Recognition of a Sinorhizobium peptidase A2 domain-containing protein by a nanobody

The surface covered by the nanobody combined a short helix, parts of several strands and the adjoining loops of a peptidase A2 domain-containing protein from Sinorhizobium. Hydrophobic side chains lay there among polar and charged ones. All structures and effects on binding described here were computed, and none was tested by experiment.

Target sequence: MSKEILMPKTLTLTRESDRDTIYIPIHVFDVGYTKSGELAAELDTGNDHTCIRQNVFDAIGLVADGRMIQVNGVTGGAAGRTARISIGIETANGHKIKISNHEVVVLPTMTCNVLFGRDMLEFFDVAITRGGTTVLTFD

Starting nanobody sequence: QVQLQESGGGLVQPGGSLRLSCAASGSISRILAMGWYRQPPGKQREWVATINSQGTPYYADSVKGRFAISRDNAKNTVYLQMNDLKPEDTAVYYCNAIGYKDSSWGQGTQVTVSS

This is the structural model for those sequences.
């Protein structure tokens, strides 16, 4: 009887400069997996919420039907609506990691399509190494 | 990196029709969706319609049944057919393309519905 070799599920990301944005390829799904979109999410350790711009959410055909919340900032914050979605990430080995029924905040304006916040980062070990390499590891 | 060029705006009487066009060029290989937003006088920009890469259209409630979005993949162009136009449809209409990392916007085309 052979044992399956357990290997960590990893995603290695590269960028040209250590000052460039770290982008994580994601798939976004409705909770029923009938609608989807492929996007690059900006890694943001400074944000406790994963956020999606409203126009991106609309373009995938997703509906934000959750509660209104105030996301606070220096000037008083912005109002957003929560939504439940599933987020898929494909590893270098072809494994597909899905984080199902995850709460995100849909914001009317953002500088990017998706912010990948600490709510999502807590599922990974994250190593950012000089020379343009970032590794996300799942257990 | 994606350039968008709108055309087709103008002045039309209530009940009339217009067709807007938006041609995309540049780095178009990873466009998730294209669509239209509008900014009425004195109001914030609002979503109108979107068509995704599979050709599925989505509409704001205020335009359902009156507007139709379509695309021509050979020309990398999306269209907004606007029928039964009302004064409240008066706005600058902006084309939007949603790419992999970020979004691109056109410069806008004026639609005025007035007698």
């Amino acid at each position: 009887m052979s044992k399956e070799i357990l290997m960590p599920k990893t995603l290695t990301l590269t960028r040209e400069s250590d000052r460039d944005t770290i982008y994580i390829p994601i798939h976004v799904f409705d909770v029923g997996y009938t609608k989807s979109g492929e996007l690059a999410a900006e890694l943001d350790t400074g944000n406790d919420h994963t956020c999606i711009r409203q126009n991106v959410f609309d373009a995938i055909g997703l509906v934000a039907d959750g509660r209104m919340i105030q996301v606070n900032g220096v000037t008083g914050g912005a109002a957003g609506r929560t939504a439940r979605i599933s987020i898929g990430i494909e590893t270098a080995n072809g494994h597909k990691i899905k984080i199902s029924n995850h709460e995100v905040v849909v914001l009317p304006t953002m500088t990017c399509n998706v912010l990948f916040g600490r709510d999502m980062l807590e599922f990974f070990d994250v190593a950012i190494t000089r020379g343009g390499t970032t590794v996300l590891t799942f257990d | 990196q994606v350039q968008l060029q709108e055309s087709g705006g103008g002045l039309v009487q209530p009940g009339g029709s217009l067709r807007l066009s938006c041609a995309a060029s540049g780095s178009i290989s990873r466009i998730l969706a294209m669509g239209w937003y509008r900014q009425p006088p004195g109001k914030q920009r609002e979503w109108v319609a979107t068509i995704n890469s599979q050709g599925t259209p989505y509409y704001a409630d205020s335009v359902k049944g009156r507007f139709a979005i379509s695309r021509d993949n050979a020309k990398n162009t999306v269209y907004l057919q606007m029928n039964d136009l009302k004064p409240e449809d008066t706005a600058v209409y902006y084309c939007n393309a949603i790419g992999y990392k970020d979004s691109s916007w056109g410069q806008g085309t004026q639609v005025t519905v007035s007698s």

Residues are numbered sequentially along each chain, without an antibody numbering scheme. Initially, the nanobody's CDR1 touched target Glu38, Ala59 and Ile60, while CDR2 covered the end of the helix. CDR3 reached from target Asn55 and Val56 across to Ala40 and Asn113. Each design was made from, and compared with, the best so far, called the working design.

Y100E, in CDR3, was predicted to bind far worse. The tyrosine had rested against target Glu38, Leu39 and Ala40, with a main-chain hydrogen bond to Ala40, whereas the variant could not be placed reliably. Losing the ring and bringing a negative charge near Glu38 may both have contributed.

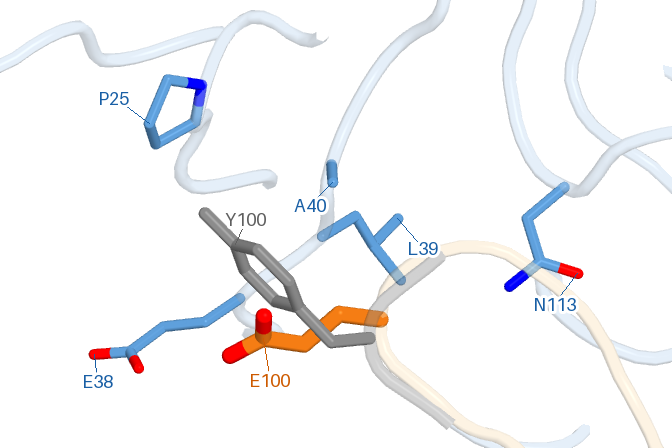
Y100E, with the old side chain in gray, the new one in orange and target Pro25, Glu38, Leu39, Ala40 and Asn113 in blue. Here and below, any dashes link polar atoms that lie close in one sampled model; a bond that most other predictions lack is treated as absent in the text.

With L32P/Y100W/D102F, predicted affinity decreased sharply. Binder Leu32 had lain against target Ile60, and binder Asp102 had grazed target Asn113. No dependable complex emerged. Proline may have distorted CDR1, or the larger rings crowded CDR3, but these effects could not be separated.

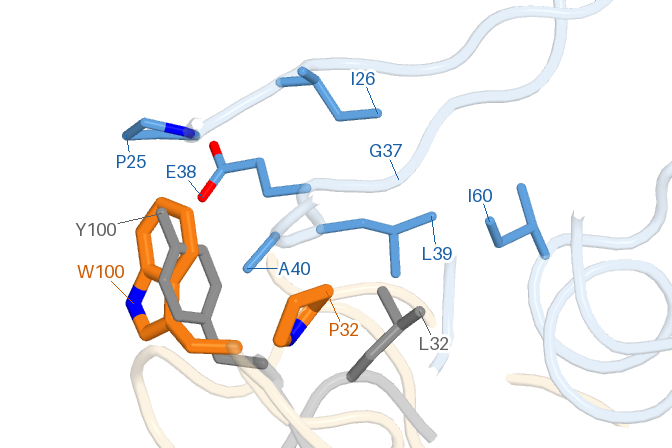
Y100W and L32P with target Pro25, Ile26, Gly37 to Ala40 and Ile60.

I98H, in CDR3, was predicted to bind much worse. Isoleucine had fitted against Asn55 and Val56 of the target helix, and with histidine the binding mode became uncertain. A flat, polar ring probably suited this site poorly.

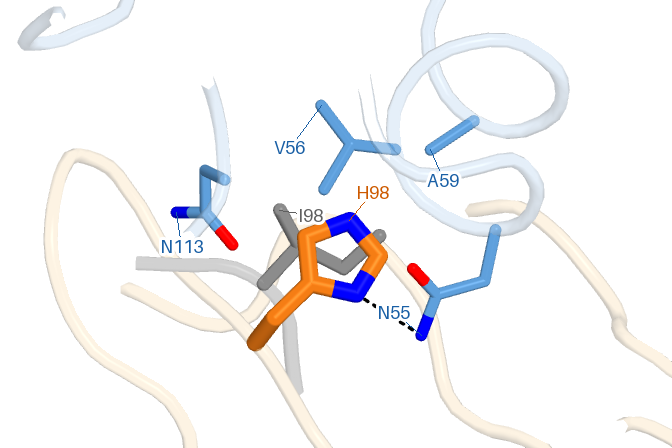
I98H beside target Asn55, Val56, Ala59 and Asn113.

G99A left predicted affinity essentially unchanged. The backbone of this CDR3 residue kept its hydrogen bond to target Asn113, and binder Tyr100 gained contact with target Pro25. The methyl group appeared to be tolerated, but it was not carried forward.

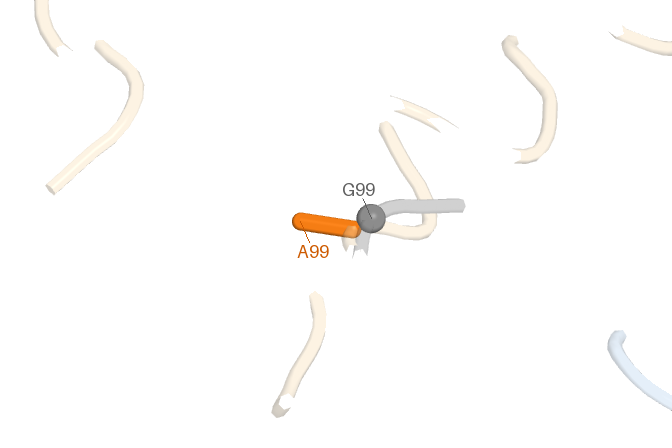
G99A, with no target residue near enough to be drawn.

The R30S/Y100T/K101R design was predicted to bind worse. It removed the tyrosine ring and the CDR1 arginine that had formed a salt bridge with target Glu38, and replaced a lysine that had touched target Tyr23 and Ala40. Its placement was unreliable, and no one substitution could be blamed.

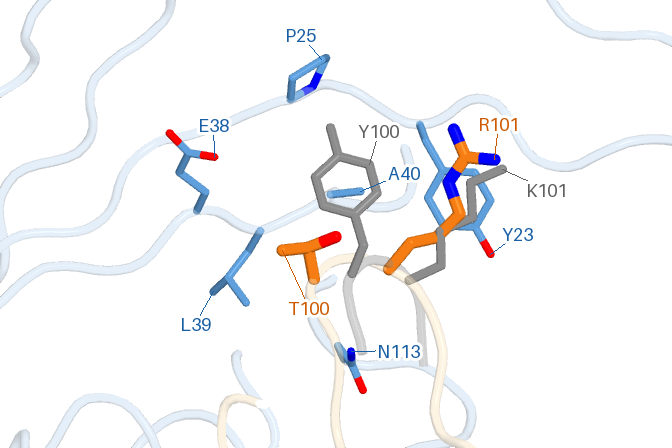
Y100T and K101R with target Tyr23, Pro25, Glu38 to Ala40 and Asn113.

Y100N decreased predicted affinity and left the nanobody without a well-defined position. A small amide presumably could not cover target Glu38 to Ala40 as the broad face of tyrosine had.

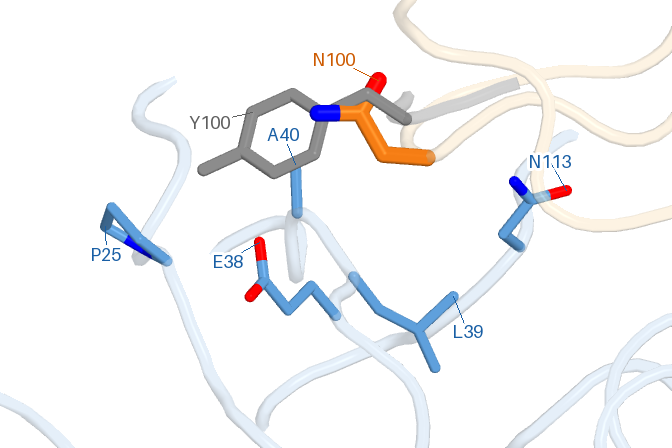
Y100N near target Pro25, Glu38, Leu39, Ala40 and Asn113.

D102G, in CDR3, was predicted to bind better and became the working design. Aspartate had only brushed target Asn113, and glycine was similarly marginal, near target Arg53 and Asn113. Binder Lys101 actually lost its backbone hydrogen bond to Asn113, so the contacts did not explain the gain. Greater backbone freedom or removal of a charge may have helped.

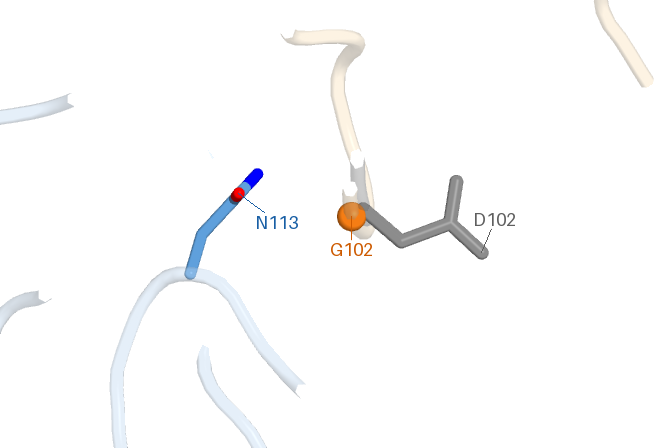
D102G beside target Asn113.

With I98L, predicted affinity decreased. Leucine still met target Asn55 and Val56, and binder Lys101 gained contact with target Ala40. However, hydrogen bonds from binder Tyr37 to target Asn55 and from binder Ser103 to target Arg53 disappeared. Since the two side chains are isomers, shape evidently mattered beyond hydrophobicity.

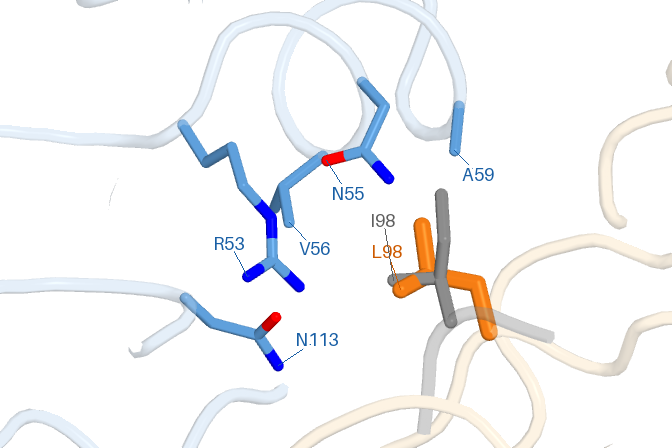
I98L with target Arg53, Asn55, Val56, Ala59 and Asn113.

G99L was predicted to bind worse. The backbone bond to target Asn113 persisted, binder Tyr37 and Asn96 gained contacts with target Asn55, and binder Tyr58 reached target Asp58. These additions did not account for the loss; perhaps the loop accommodated alanine more easily than a bulky leucine.

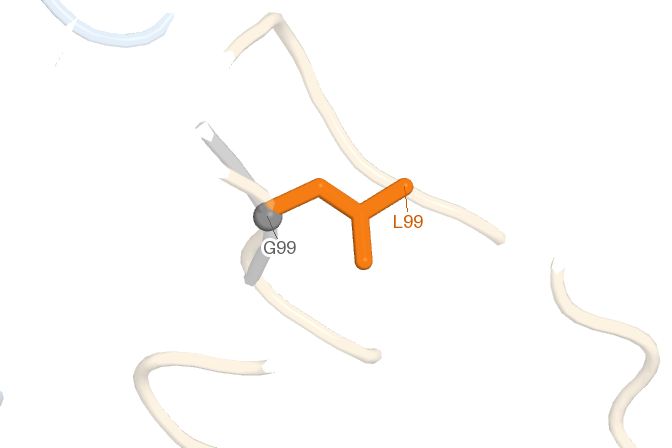
G99L, with no target residue close enough to appear.

G102E decreased predicted affinity. Glutamate only skimmed target Asn113, although binder Lys101 recovered its backbone bond to that residue and touched target Ala40. Both acidic residues thus fared worse here than glycine, consistent with a preference for flexibility or for no charge.

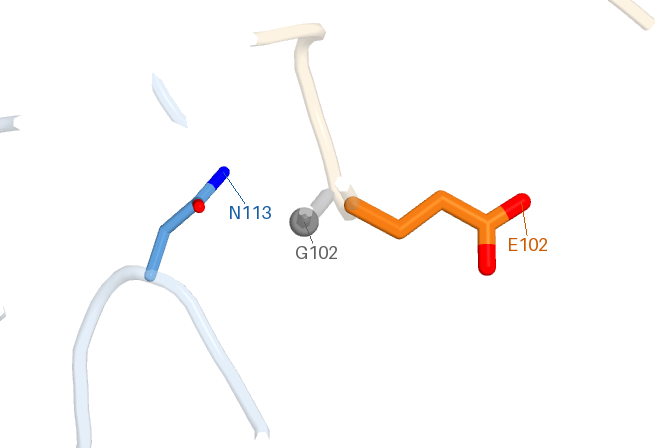
G102E beside target Asn113.

The Y100I design was predicted to bind far worse. Tyrosine had covered target Glu38 to Ala40, its backbone bonding to target Ala40 and Asn113, and isoleucine yielded no trustworthy arrangement. Hydrophobicity alone seemed insufficient to replace the flat phenolic side chain.

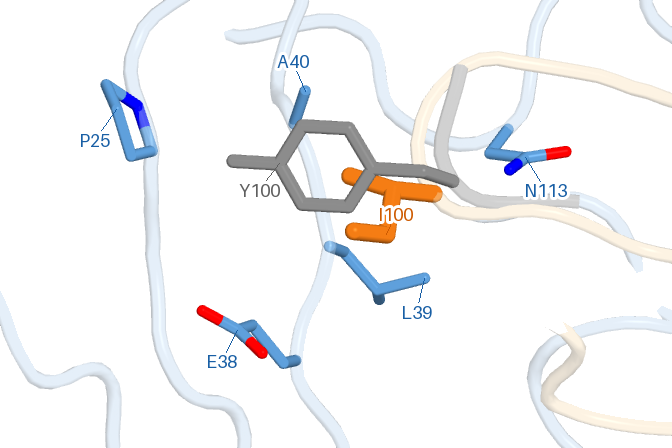
Y100I with target Pro25, Glu38, Leu39, Ala40 and Asn113.

L32E, in CDR1, caused a large decrease in predicted affinity. Leucine had leaned on target Ala59 and Ile60, while the variant had no reliable binding mode. Burying a carboxylate against these nonpolar residues would probably have cost it hydration with little in return.

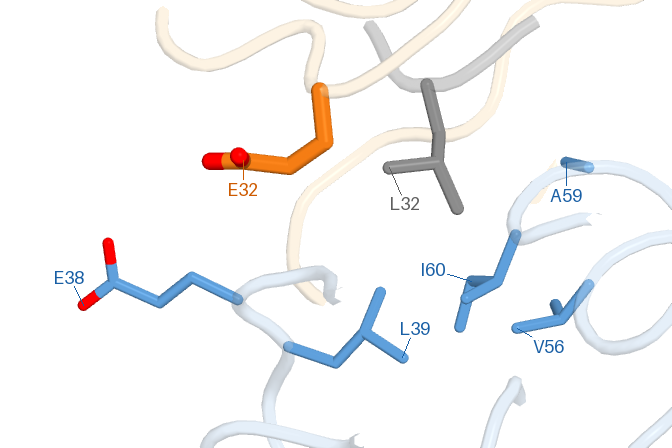
L32E near target Glu38, Leu39, Val56, Ala59 and Ile60.

I98R was predicted to bind much worse. The compact contact with target Asn55 and Val56 gave way to an uncertain complex. Arginine was probably too long for the site, and target Arg53 nearby may have repelled it.

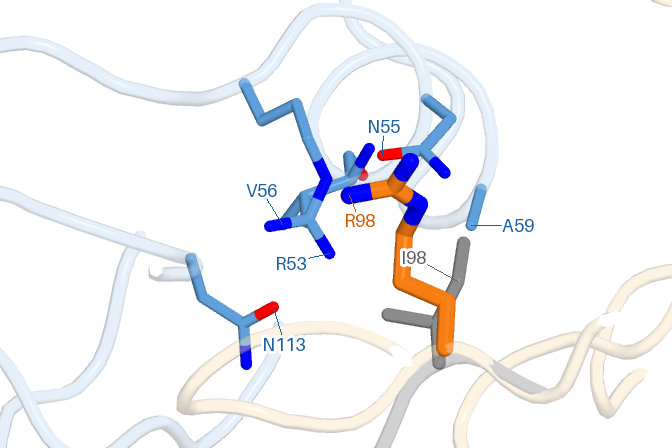
I98R, superimposed on the working design's pose, with target Arg53, Asn55, Val56, Ala59 and Asn113.

Predicted affinity decreased with I98S. Serine exchanged packing against target Asn55 and Val56 for hydrogen bonds to target Arg53 and Asn55, and binder Thr50, Tyr58 and Lys101 gained contacts. These apparently did not repay the loss of isoleucine's nonpolar surface, perhaps because interface hydrogen bonds largely replace bonds to water.

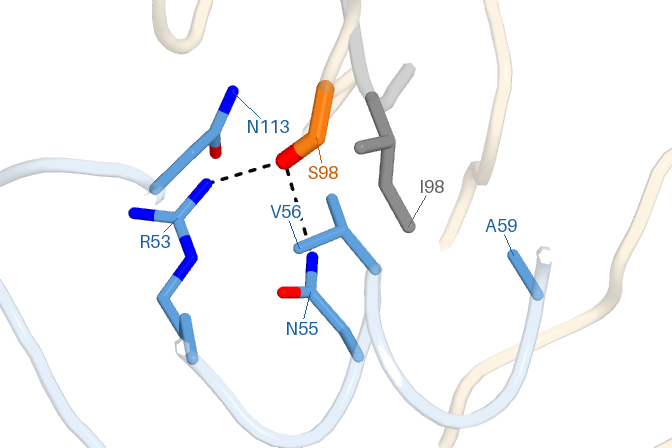
I98S among target Arg53, Asn55, Val56, Ala59 and Asn113.

L32G was predicted to bind worse. Without a side chain to meet target Ala59 and Ile60, the position made no lasting contact, and the nanobody shifted. Target Asn55 bonded to binder Asn96 in place of binder Tyr37. Leucine had probably helped seat CDR1 on the helix.

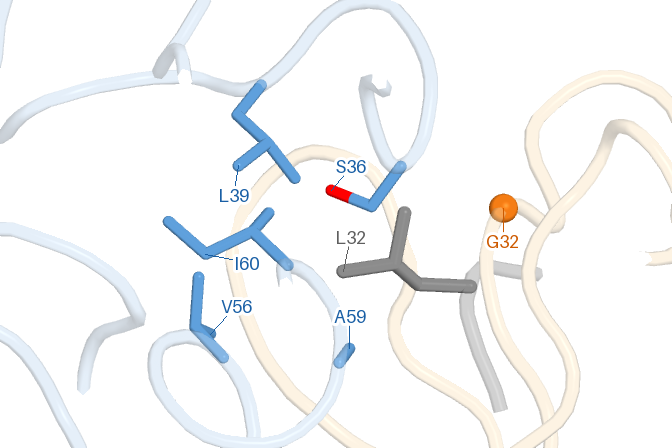
L32G with target Ser36, Leu39, Val56, Ala59 and Ile60.

L32F greatly increased predicted affinity and joined D102G in the working design. Where leucine had met target Ala59 and Ile60, phenylalanine reached Val28, Ser36, Gly37, Leu39, Val56 and Ala59. The ring appeared to fill a largely nonpolar hollow between helix, strands and loop. In the binder's framework, Tyr37 moved its hydrogen bond from target Asn55 to Asp58, which binder Trp47 also touched. Binder Thr50 gained contact with target Ala59 as binder Asn52 lost its hold there.

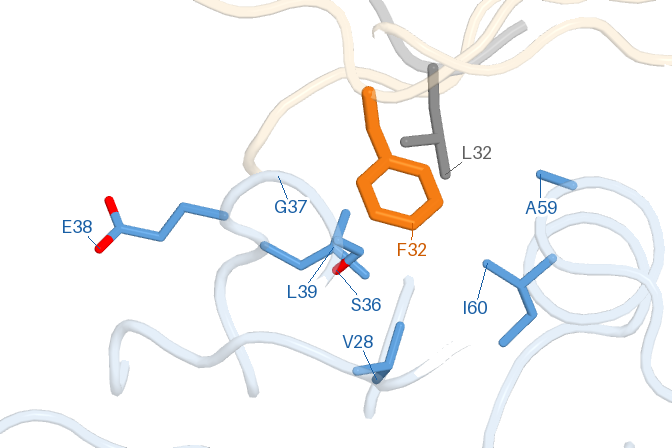
L32F among target Val28, Ser36 to Leu39, Ala59 and Ile60.

F32T/Y58M/S103Y was predicted to bind far worse. Threonine bonded to the backbone of target Glu38 but kept only Gly37 and Leu39 of the ring's partners. Methionine in CDR2 retained target Gly61 and lost Ala59 and Ile60, while the new CDR3 tyrosine lay against target Arg53. Binder Tyr37 and Asn96 lost hydrogen bonds, though binder Tyr100 and Lys101 gained contacts. Emptying the hollow was a plausible cause, but it was not isolated.

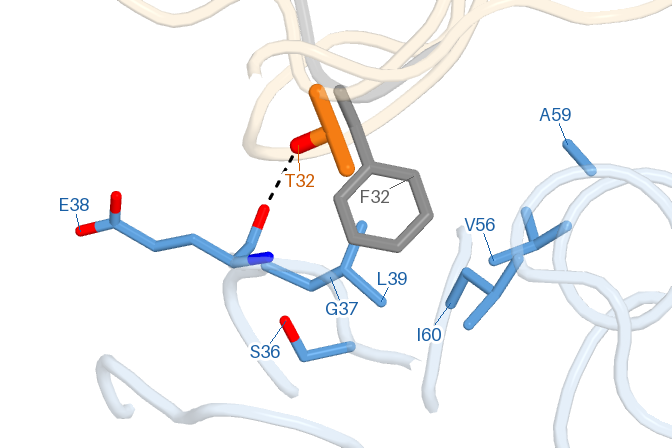
F32T with target Ser36 to Leu39, Val56, Ala59 and Ile60.

With N52T/Y58N/S103E, predicted affinity increased, and all three substitutions were kept. Binder position 52, in CDR2, remained peripheral. Binder Asn58 replaced tyrosine's packing against target Ala59 and Ile60 with a hydrogen bond to the Ala59 backbone, while still touching Gly61. Where serine had made only glancing contacts, binder Glu103 formed a salt bridge with target Arg53 and a hydrogen bond to target Asn55. These polar pairings could explain the gain, although their separate contributions were unknown.

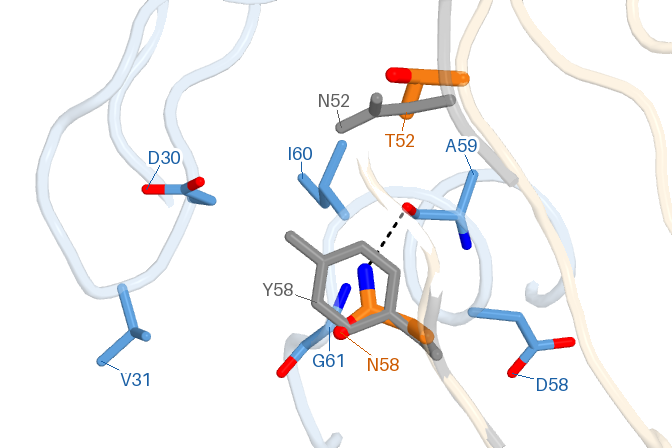
Y58N and N52T near target Asp30, Val31 and Asp58 to Gly61.

This design, carrying L32F/N52T/Y58N/D102G/S103E, was the best overall and was predicted to bind far better than the starting nanobody.

Final nanobody sequence: QVQLQESGGGLVQPGGSLRLSCAASGSISRIFAMGWYRQPPGKQREWVATITSQGTPNYADSVKGRFAISRDNAKNTVYLQMNDLKPEDTAVYYCNAIGYKGESWGQGTQVTVSS

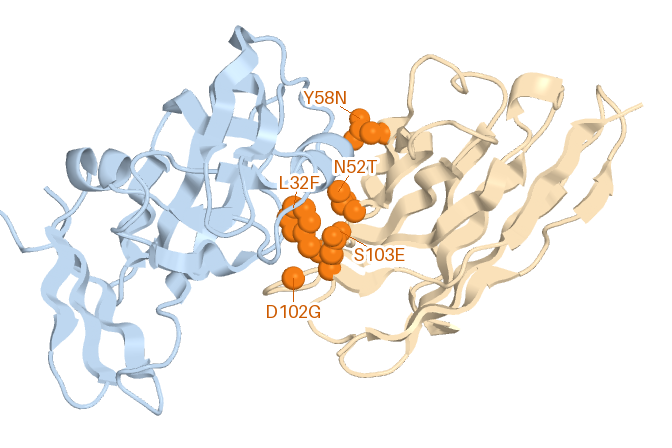
The final complex, with the target in pale blue, the nanobody in pale orange and side chains that differ from the start as orange spheres.

The predictions favored an interface built on three binder side chains: phenylalanine at 32 in the hollow by target Val28 and Leu39, isoleucine at 98 against target Asn55 and Val56, and tyrosine at 100 along target Glu38 to Ala40. Charged replacements at these positions were strongly disfavored, and even hydrophobic alternatives at 98 and 100 fell short. Elsewhere in CDR3, the models preferred glycine or alanine over leucine at 99, and glycine over an acid at 102.

Around this core, the favored design kept binder Arg30 opposite target Glu38. As part of a joint change, it also placed glutamate at 103 opposite target Arg53 and asparagine at 58 beside the helix backbone. Overall, the predictions favored adding polar partners around well-fitted aromatic and aliphatic side chains, and disfavored giving up that fit for extra hydrogen bonds.